Target, the thiamine biosynthesis protein ThiS from Actinomycetota (possibly a single domain of it): MNITLNNQSVTTTATTLSALVENTLGQLPDAGVAVAVDGEVVPRSQWDRPLADGQHIDILTAVQGG

Starting design, a 125-residue nanobody numbered sequentially along its chain: DVQLVESGGGSVQAGGSLRLSCAASGKTSSIKIMGWFRQAPGKEREGVAAGTRDGALAYYADSVKGRFTVSLDNAENTVYLQMNSLKPEDTALYYCAAATPYYGYNLKPESYDYWGQGTQVTVSS

Computed backbone of the complex, before any changes:
Amino acid sequence: MNITLNNQSVTTTATTLSALVENTLGQLPDAGVAVAVDGEVVPRSQWDRPLADGQHIDILTAVQGG
Amino acid sequence: DVQLVESGGGSVQAGGSLRLSCAASGKTSSIKIMGWFRQAPGKEREGVAAGTRDGALAYYADSVKGRFTVSLDNAENTVYLQMNSLKPEDTALYYCAAATPYYGYNLKPESYDYWGQGTQVTVSS
Repeated sequence: MNITLNNQSVTTTATTLSALVENTLGQLPDAGVAVAVDGEVVPRSQWDRPLADGQHIDILTAVQGG
Repeated sequence: DVQLVESGGGSVQAGGSLRLSCAASGKTSSIKIMGWFRQAPGKEREGVAAGTRDGALAYYADSVKGRFTVSLDNAENTVYLQMNSLKPEDTALYYCAAATPYYGYNLKPESYDYWGQGTQVTVSS
């Protein structure tokens, strides 16, 4: 599956948004992460949704103390 | 510590192919991502491609998407870069890099802890 992740071309084996987030960050975080799909914010409760080929995903992490 | 040794560079005509290899040695168990960067004369070092060791993600610069493929062989602690349809603008010194994962973008040089000495790729027209 091919997607755009944070404006980078990415090939992923993930099939859900939650799997993509975990693959990207090394763990599935409890807080401090915002996710958008094709420009629309997706709340954490909806991260089990399927990914589709060609989607534009943004994963933004909060920077604490820095 | 970790040492990275690149190989496979050389000269090739435009439209040709090369395959780069980078072998990691030392305390490699903490490395979660390996990747390739390049620097042409007078330019900043830029990210080319990177892959997670679990094979879950591969990142590509837009300029190489569809032409280059990154792959990892965990048994050999080796990352490969298959470069097809090479162009003169691909001419650069290619560096292997490795890191533990952290949150953020993975084609940024500041994300990487370990660096090789580079292998030259020259593409003539």

The site lay on the target's N-terminal strands and a neighboring helix. The binder's CDR2 and adjoining framework ran alongside the target's S9 to T13, with binder A56, A58 and Y60 pairing backbone to backbone with target T13, T11 and S9, respectively. Binder L57 packed against target T12, N23 and T24, and binder Y59 against target L5, Q8 and V10. From CDR3, Y105 rested on the target's N6 and L107 on its Q8. Every structure and outcome described here was computed, and none was measured.

The G to F variant at position 104, in CDR3, looked like neither a better nor a worse predicted binder than the starting design. The glycine had only grazed the target's L25, whereas the phenylalanine lay against its T24, L25, I59, T61 and Q64. There was evidently room for a large side chain, but the added contact brought no clear benefit, and the substitution was not kept.

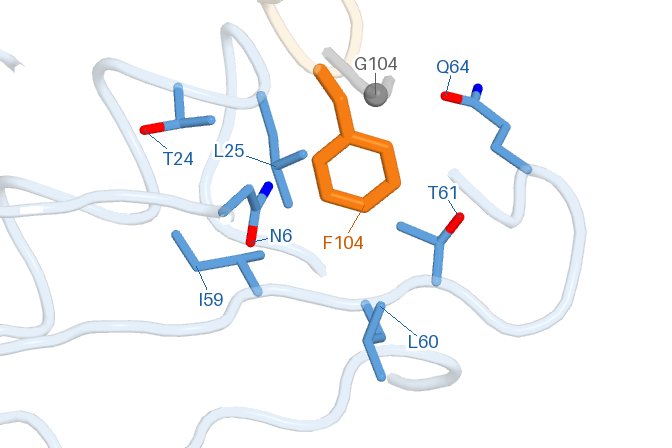
G to F at position 104 near target T24, L25, I59, T61 and Q64, with the old side chain in gray, the new one in orange and target residues in blue. In every panel, a dashed line is a polar contact in that particular model; the discussion ignores those that don't recur across predictions.

The next variant combined Y to A at position 59, G to T at 104, Y to N at 105 and L to F at 107, and predicted affinity decreased. No reliable pose emerged. The binder had given up the rings that covered target L5, Q8, V10 and N6, a plausible cost, but no single substitution could be blamed. The starting design remained the working design.

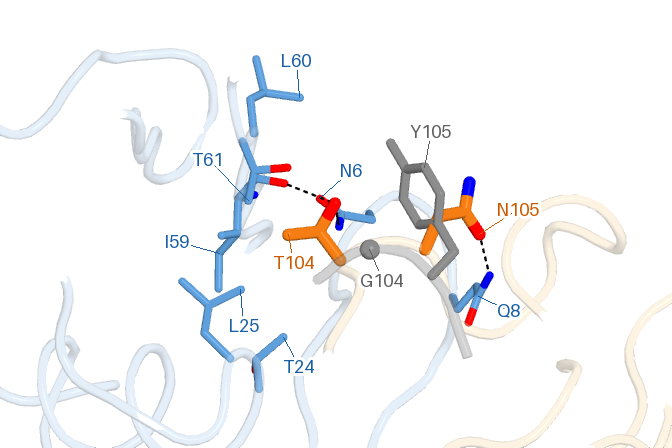
G to T at position 104 and Y to N at position 105, with target N6, Q8, T24, L25 and I59.

In the predictions, I to T at position 33, in CDR1, appeared to compromise binding. The isoleucine had made no stable contact with the target, yet the threonine variant could not be placed with confidence. The contacts did not explain this, and the variant was set aside.

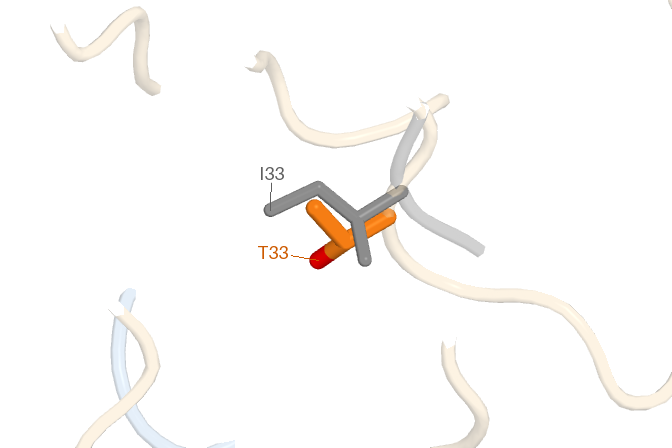
I to T at position 33, with no target residue close enough to draw.

A variant with I to T at position 33, R to S at 53, A to E at 58 and G to I at 104 looked like a better predicted binder than the working design. Positions 33 and 53 had no lasting target contact before or after. Binder E58 kept alanine's pairing with target T11, which used only the backbone. Where glycine had skimmed the target's L25, I104 packed against L25 and T61. Binder Y102 also gained contact with target G26, while binder Y59 lost target L5.

A branched hydrophobic side chain suited the surface around L25, but it was not isolated, and phenylalanine had added contact there without benefit. The gain belonged to the set, even though the threonine at 33 had fared poorly alone. All four substitutions were carried forward.

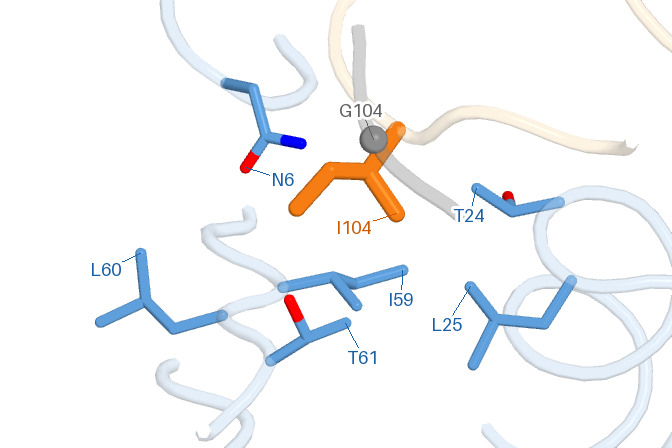
G to I at position 104, with target N6, T24, L25, I59 and T61.

With Y to D at position 105, predicted affinity fell. The tyrosine had packed against the target's N6, while the aspartate only brushed N6 and Q8. A short, charged side chain probably could not replace the broad face that a ring offers to an asparagine amide. The tyrosine stayed.

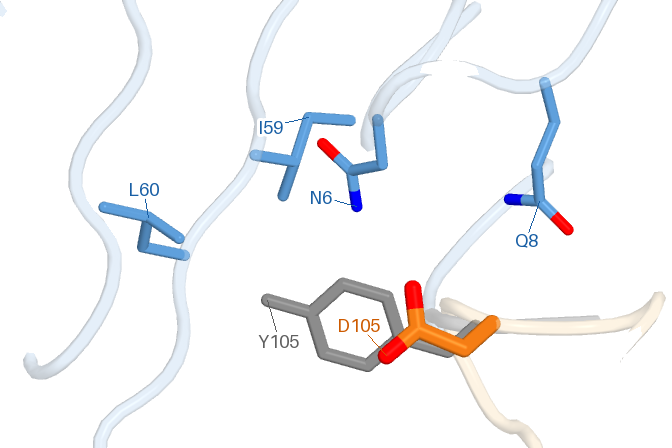
Y to D at position 105, with target N6 and Q8.

According to the modelling, Y to K at position 59, in CDR2, compromised binding severely. The tyrosine had covered the target's Q8 and V10, and with lysine there was no dependable pose. This position sat between binder residues 58 and 60, both paired with the target strand, so a flat ring may have shielded that pairing in a way a flexible, charged chain could not. The variant was dropped.

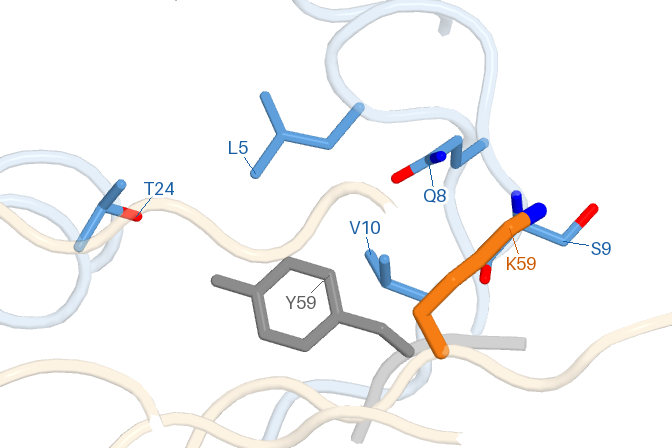
Y to K at position 59, with target L5, Q8, S9, V10 and T24.

The Y to S variant at position 103, in CDR3, was predicted to be a better binder than the working design. Both side chains made only glancing contact with the target's T24. The visible change came further along the loop, where binder Y105 gained a hydrogen bond to target N6. Removing a bulky, little-used ring may have let the loop settle more favorably. The serine joined the working design.

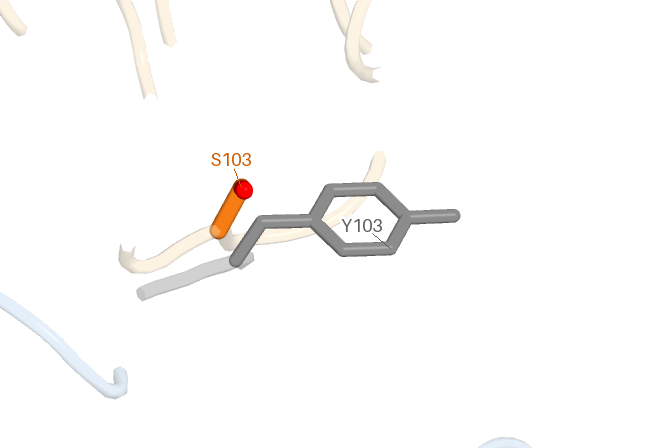
Y to S at position 103, with no target residue near enough to be shown.

As a result of Y to P at position 105, expected affinity dropped sharply. The tyrosine's packing and hydrogen bond to the target's N6 disappeared, and the proline lay against target T24 instead. Binder Y102 lost target L25 and G26, and binder I104 lost N6. New contacts, from binder L57 to target V10 and from the binder L107 backbone to target Q8, did not compensate. Proline cannot donate a hydrogen bond and restricts the backbone, so it probably reshaped the loop as well as removing the ring. It was not adopted.

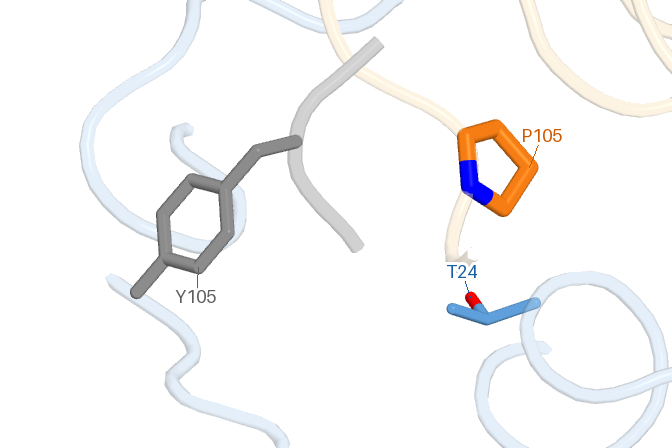
Y to P at position 105 beside target T24, with the old binder laid onto the new pose.

In the computed structures, L to T at position 107, in CDR3, appeared to weaken binding greatly. By then the leucine had only a marginal contact with the target's Q8, yet the threonine variant had no credible pose. So light a contact did not account for the loss. The leucine, which was retained, may have been supporting the loop within the binder.

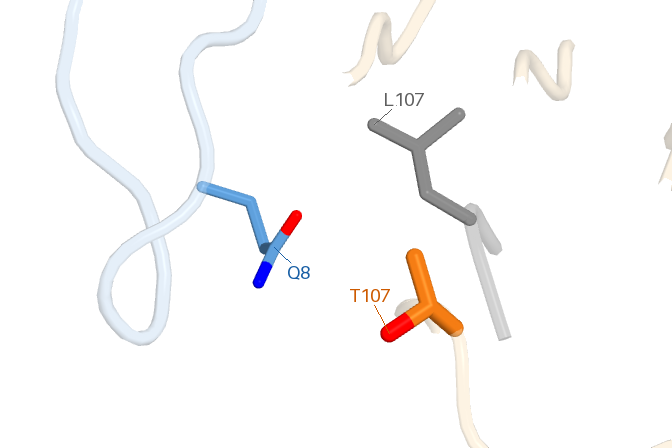
L to T at position 107, with target Q8.

The S to T variant at position 111, late in CDR3, looked like a stronger predicted binder than the working design. Neither residue touched the target consistently, so the contacts offered no explanation. An effect of the extra methyl group on the loop's shape was possible but not shown. The threonine was carried forward.

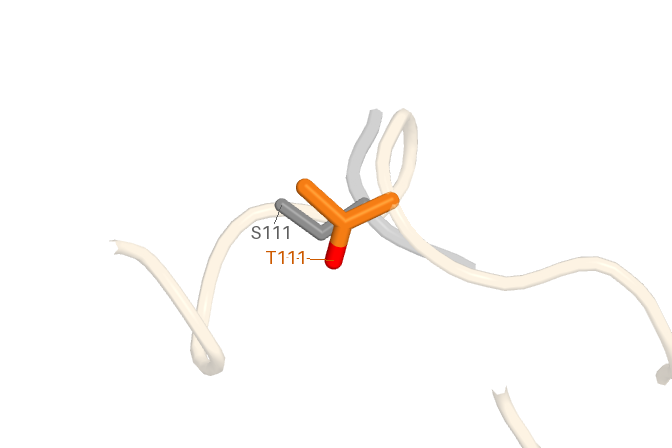
S to T at position 111, with no target residue within drawing range.

With Y to M at position 59, predicted affinity decreased steeply. The tyrosine's packing on target Q8 and V10 gave way to a complex that could not be confidently modelled. Methionine is uncharged and hydrophobic, so lysine's charge was unlikely to be the whole problem at this position. Both results pointed to a need for the ring's shape, or perhaps its hydroxyl, and the working design kept its tyrosine.

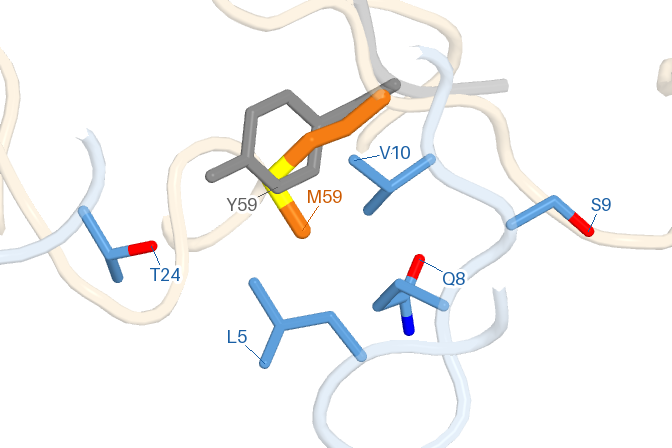
Y to M at position 59, with target L5, Q8, S9, V10 and T24.

By the predictions, Y to V at position 105 was highly damaging to binding. Tyrosine had both packed against and hydrogen-bonded to the target's N6, whereas valine held no stable target contact, and the neighboring binder I104 lost N6 too. Valine was presumably too short to reach and had no polar group to offer. It was discarded.

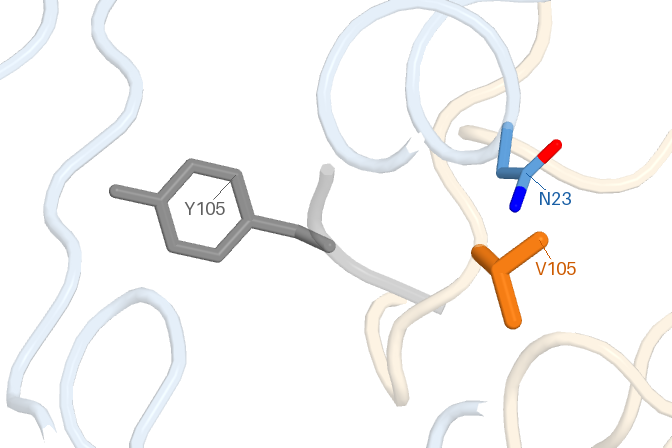
Y to V at position 105 with target N23, the old binder being laid onto the new pose.

The Y to L variant at position 102, in CDR3, looked like a much worse predicted binder than the working design. The tyrosine had lain across the target's L25 and G26, at the end of the helix, while leucine only skimmed N23 through G26. Binder I104 also lost its contact with target I59. Glycine leaves the backbone exposed, and a flat ring probably covered that surface better than a branched chain. Y102 was retained.

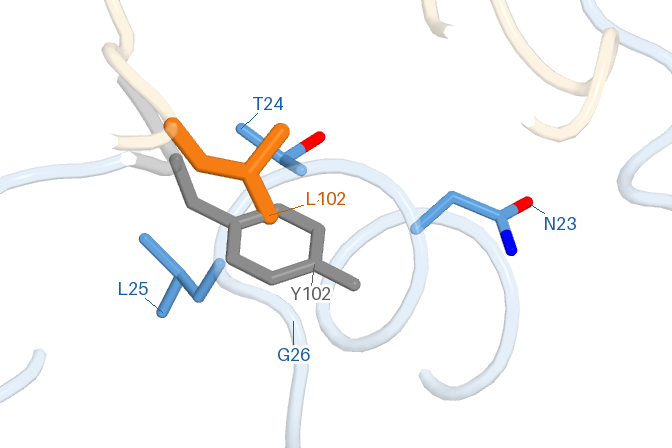
Y to L at position 102, with target N23, T24, L25 and G26.

After L to R at position 57, E to F at 58, I to G at 104 and Y to R at 105 were made together, predicted affinity fell a long way. No trustworthy pose remained. In the working design, L57 had packed on target T12, N23 and T24, E58 had paired with T11, and Y105 had engaged N6. Binder I104 had by then come to lie against target N6, T24, L25 and I59, with a backbone hydrogen bond to Q8. Disturbing both loops at once plausibly removed too much packing, but the individual costs could not be separated. None of these substitutions was kept.

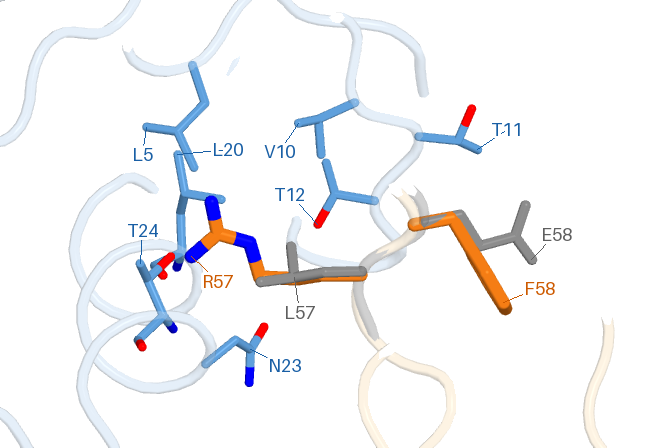
L to R at position 57 and E to F at position 58 near target V10, T11, T12, N23 and T24, with the variant laid onto the earlier design's pose.

In the models, L to S at position 107 appeared to undermine binding badly. As with threonine, a faint contact with the target's Q8 was replaced by no reliable pose at all. That both small polar residues behaved this way supported the inference that leucine's hydrophobic bulk helped hold CDR3 in shape. The working design was unchanged.

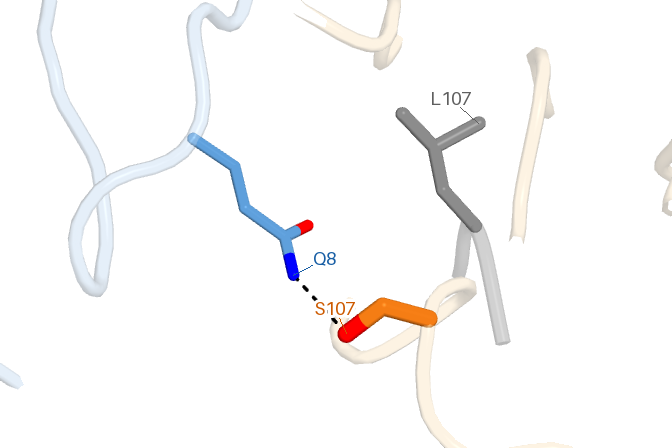
L to S at position 107, with target Q8.

The A to H variant at position 56, in CDR2, came out as a better predicted binder than the working design. Histidine preserved alanine's backbone hydrogen bonds to the target's T12 and T13 and its packing on N23, and added a side-chain hydrogen bond to T13. An imidazole can donate or accept such a bond, and it probably helped by securing the end of the paired stretch without disturbing it. The histidine was carried forward.

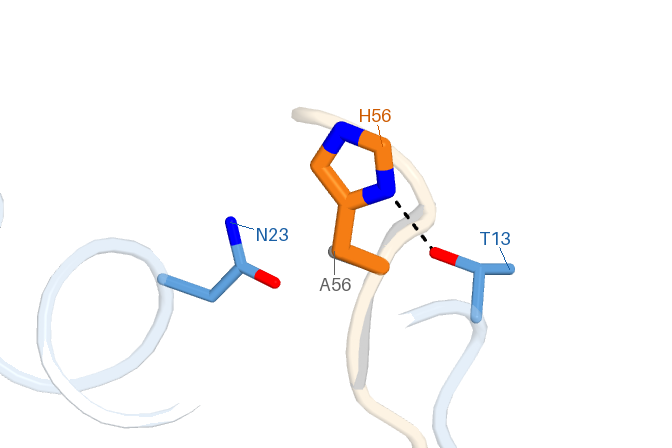
A to H at position 56, with target T13 and N23.

As a result of Y to L at position 105, modelled affinity declined. Leucine only grazed the target's N6 and Q8, losing the tyrosine's packing and hydrogen bond. Binder I104 came away from its packing on target N6, T24 and L25, although its backbone gained a hydrogen bond to N6 and that of binder L107 gained one to Q8. Like aspartate, proline and valine, leucine seemed unable to supply the ring's reach and flat surface, and it was not kept.

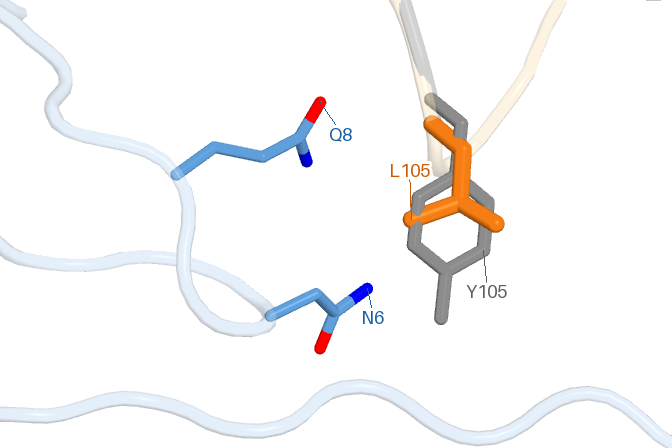
Y to L at position 105, with target N6 and Q8.

The computations suggested that L to E at position 57, in CDR2, compromised binding. Glutamate still packed on the target's N23 and T24 and formed a hydrogen bond to T24, but it lost leucine's contact with T12. Binder Y59 regained target L5 and the binder L107 backbone bonded to target Q8, while binder I104 lost its packing on target N6 and Y105 its hydrogen bond there. The new bonds apparently did not repay the lost packing and the cost of placing a charge between strand and helix. The leucine stayed.

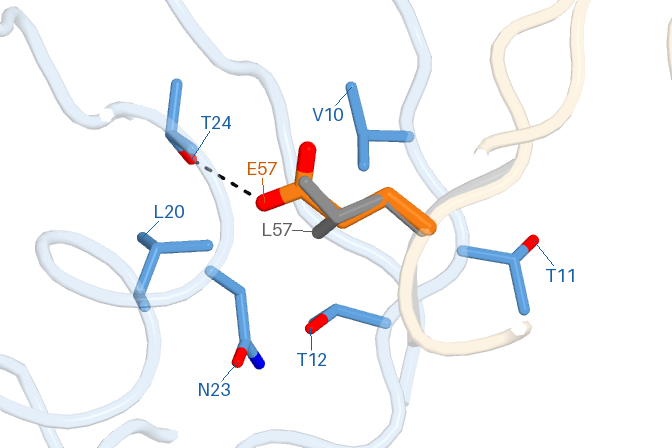
L to E at position 57, with target V10, T12, L20, N23 and T24.

The best design overall carried I to T at position 33, R to S at 53, A to H at 56, A to E at 58, Y to S at 103, G to I at 104 and S to T at 111. It was predicted to bind far better than the starting design, with a confidently modelled interface.

Final design: DVQLVESGGGSVQAGGSLRLSCAASGKTSSIKTMGWFRQAPGKEREGVAAGTSDGHLEYYADSVKGRFTVSLDNAENTVYLQMNSLKPEDTALYYCAAATPYSIYNLKPETYDYWGQGTQVTVSS

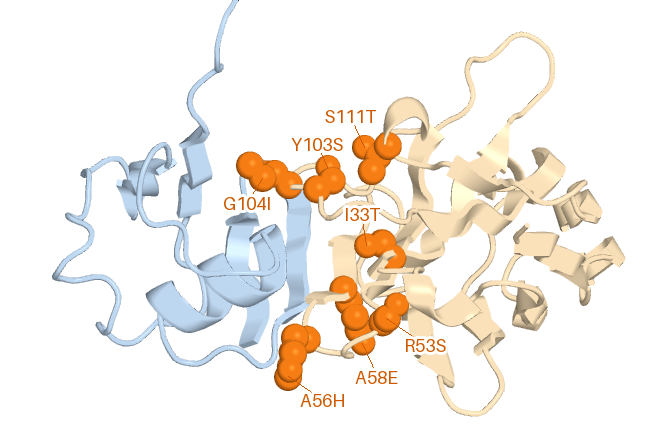
The whole final complex, with the target in pale blue, the binder in pale orange and the side chains that differ from the start as orange spheres.

On this target, the predictions favored a binder that paired its backbone with the target's S9 to T13 through positions 56, 58 and 60, with framework D62 and K65 also meeting S9. Along that stretch they favored a hydrogen-bonding histidine at 56 for target T13, a hydrophobic leucine at 57 between target T12 and the helix, and a tyrosine at 59 over target Q8 and V10. Position 58 worked through its backbone and accepted alanine or glutamate.

In CDR3, they favored tyrosine at 102 over target L25 and G26, a small serine at 103, and tyrosine at 105 to pack against and hydrogen-bond to target N6. Isoleucine at 104 fitted among target N6, T24, L25 and I59, though its own contribution was never isolated, and its backbone and that of binder N106 bonded to target Q8. Leucine at 107 and threonine at 111 were preferred despite little or no target contact. The predictions argued against non-aromatic replacements at 59, 102 and 105, a negative charge at 57 and small polar residues at 107, and against judging a substitution by its added contacts alone.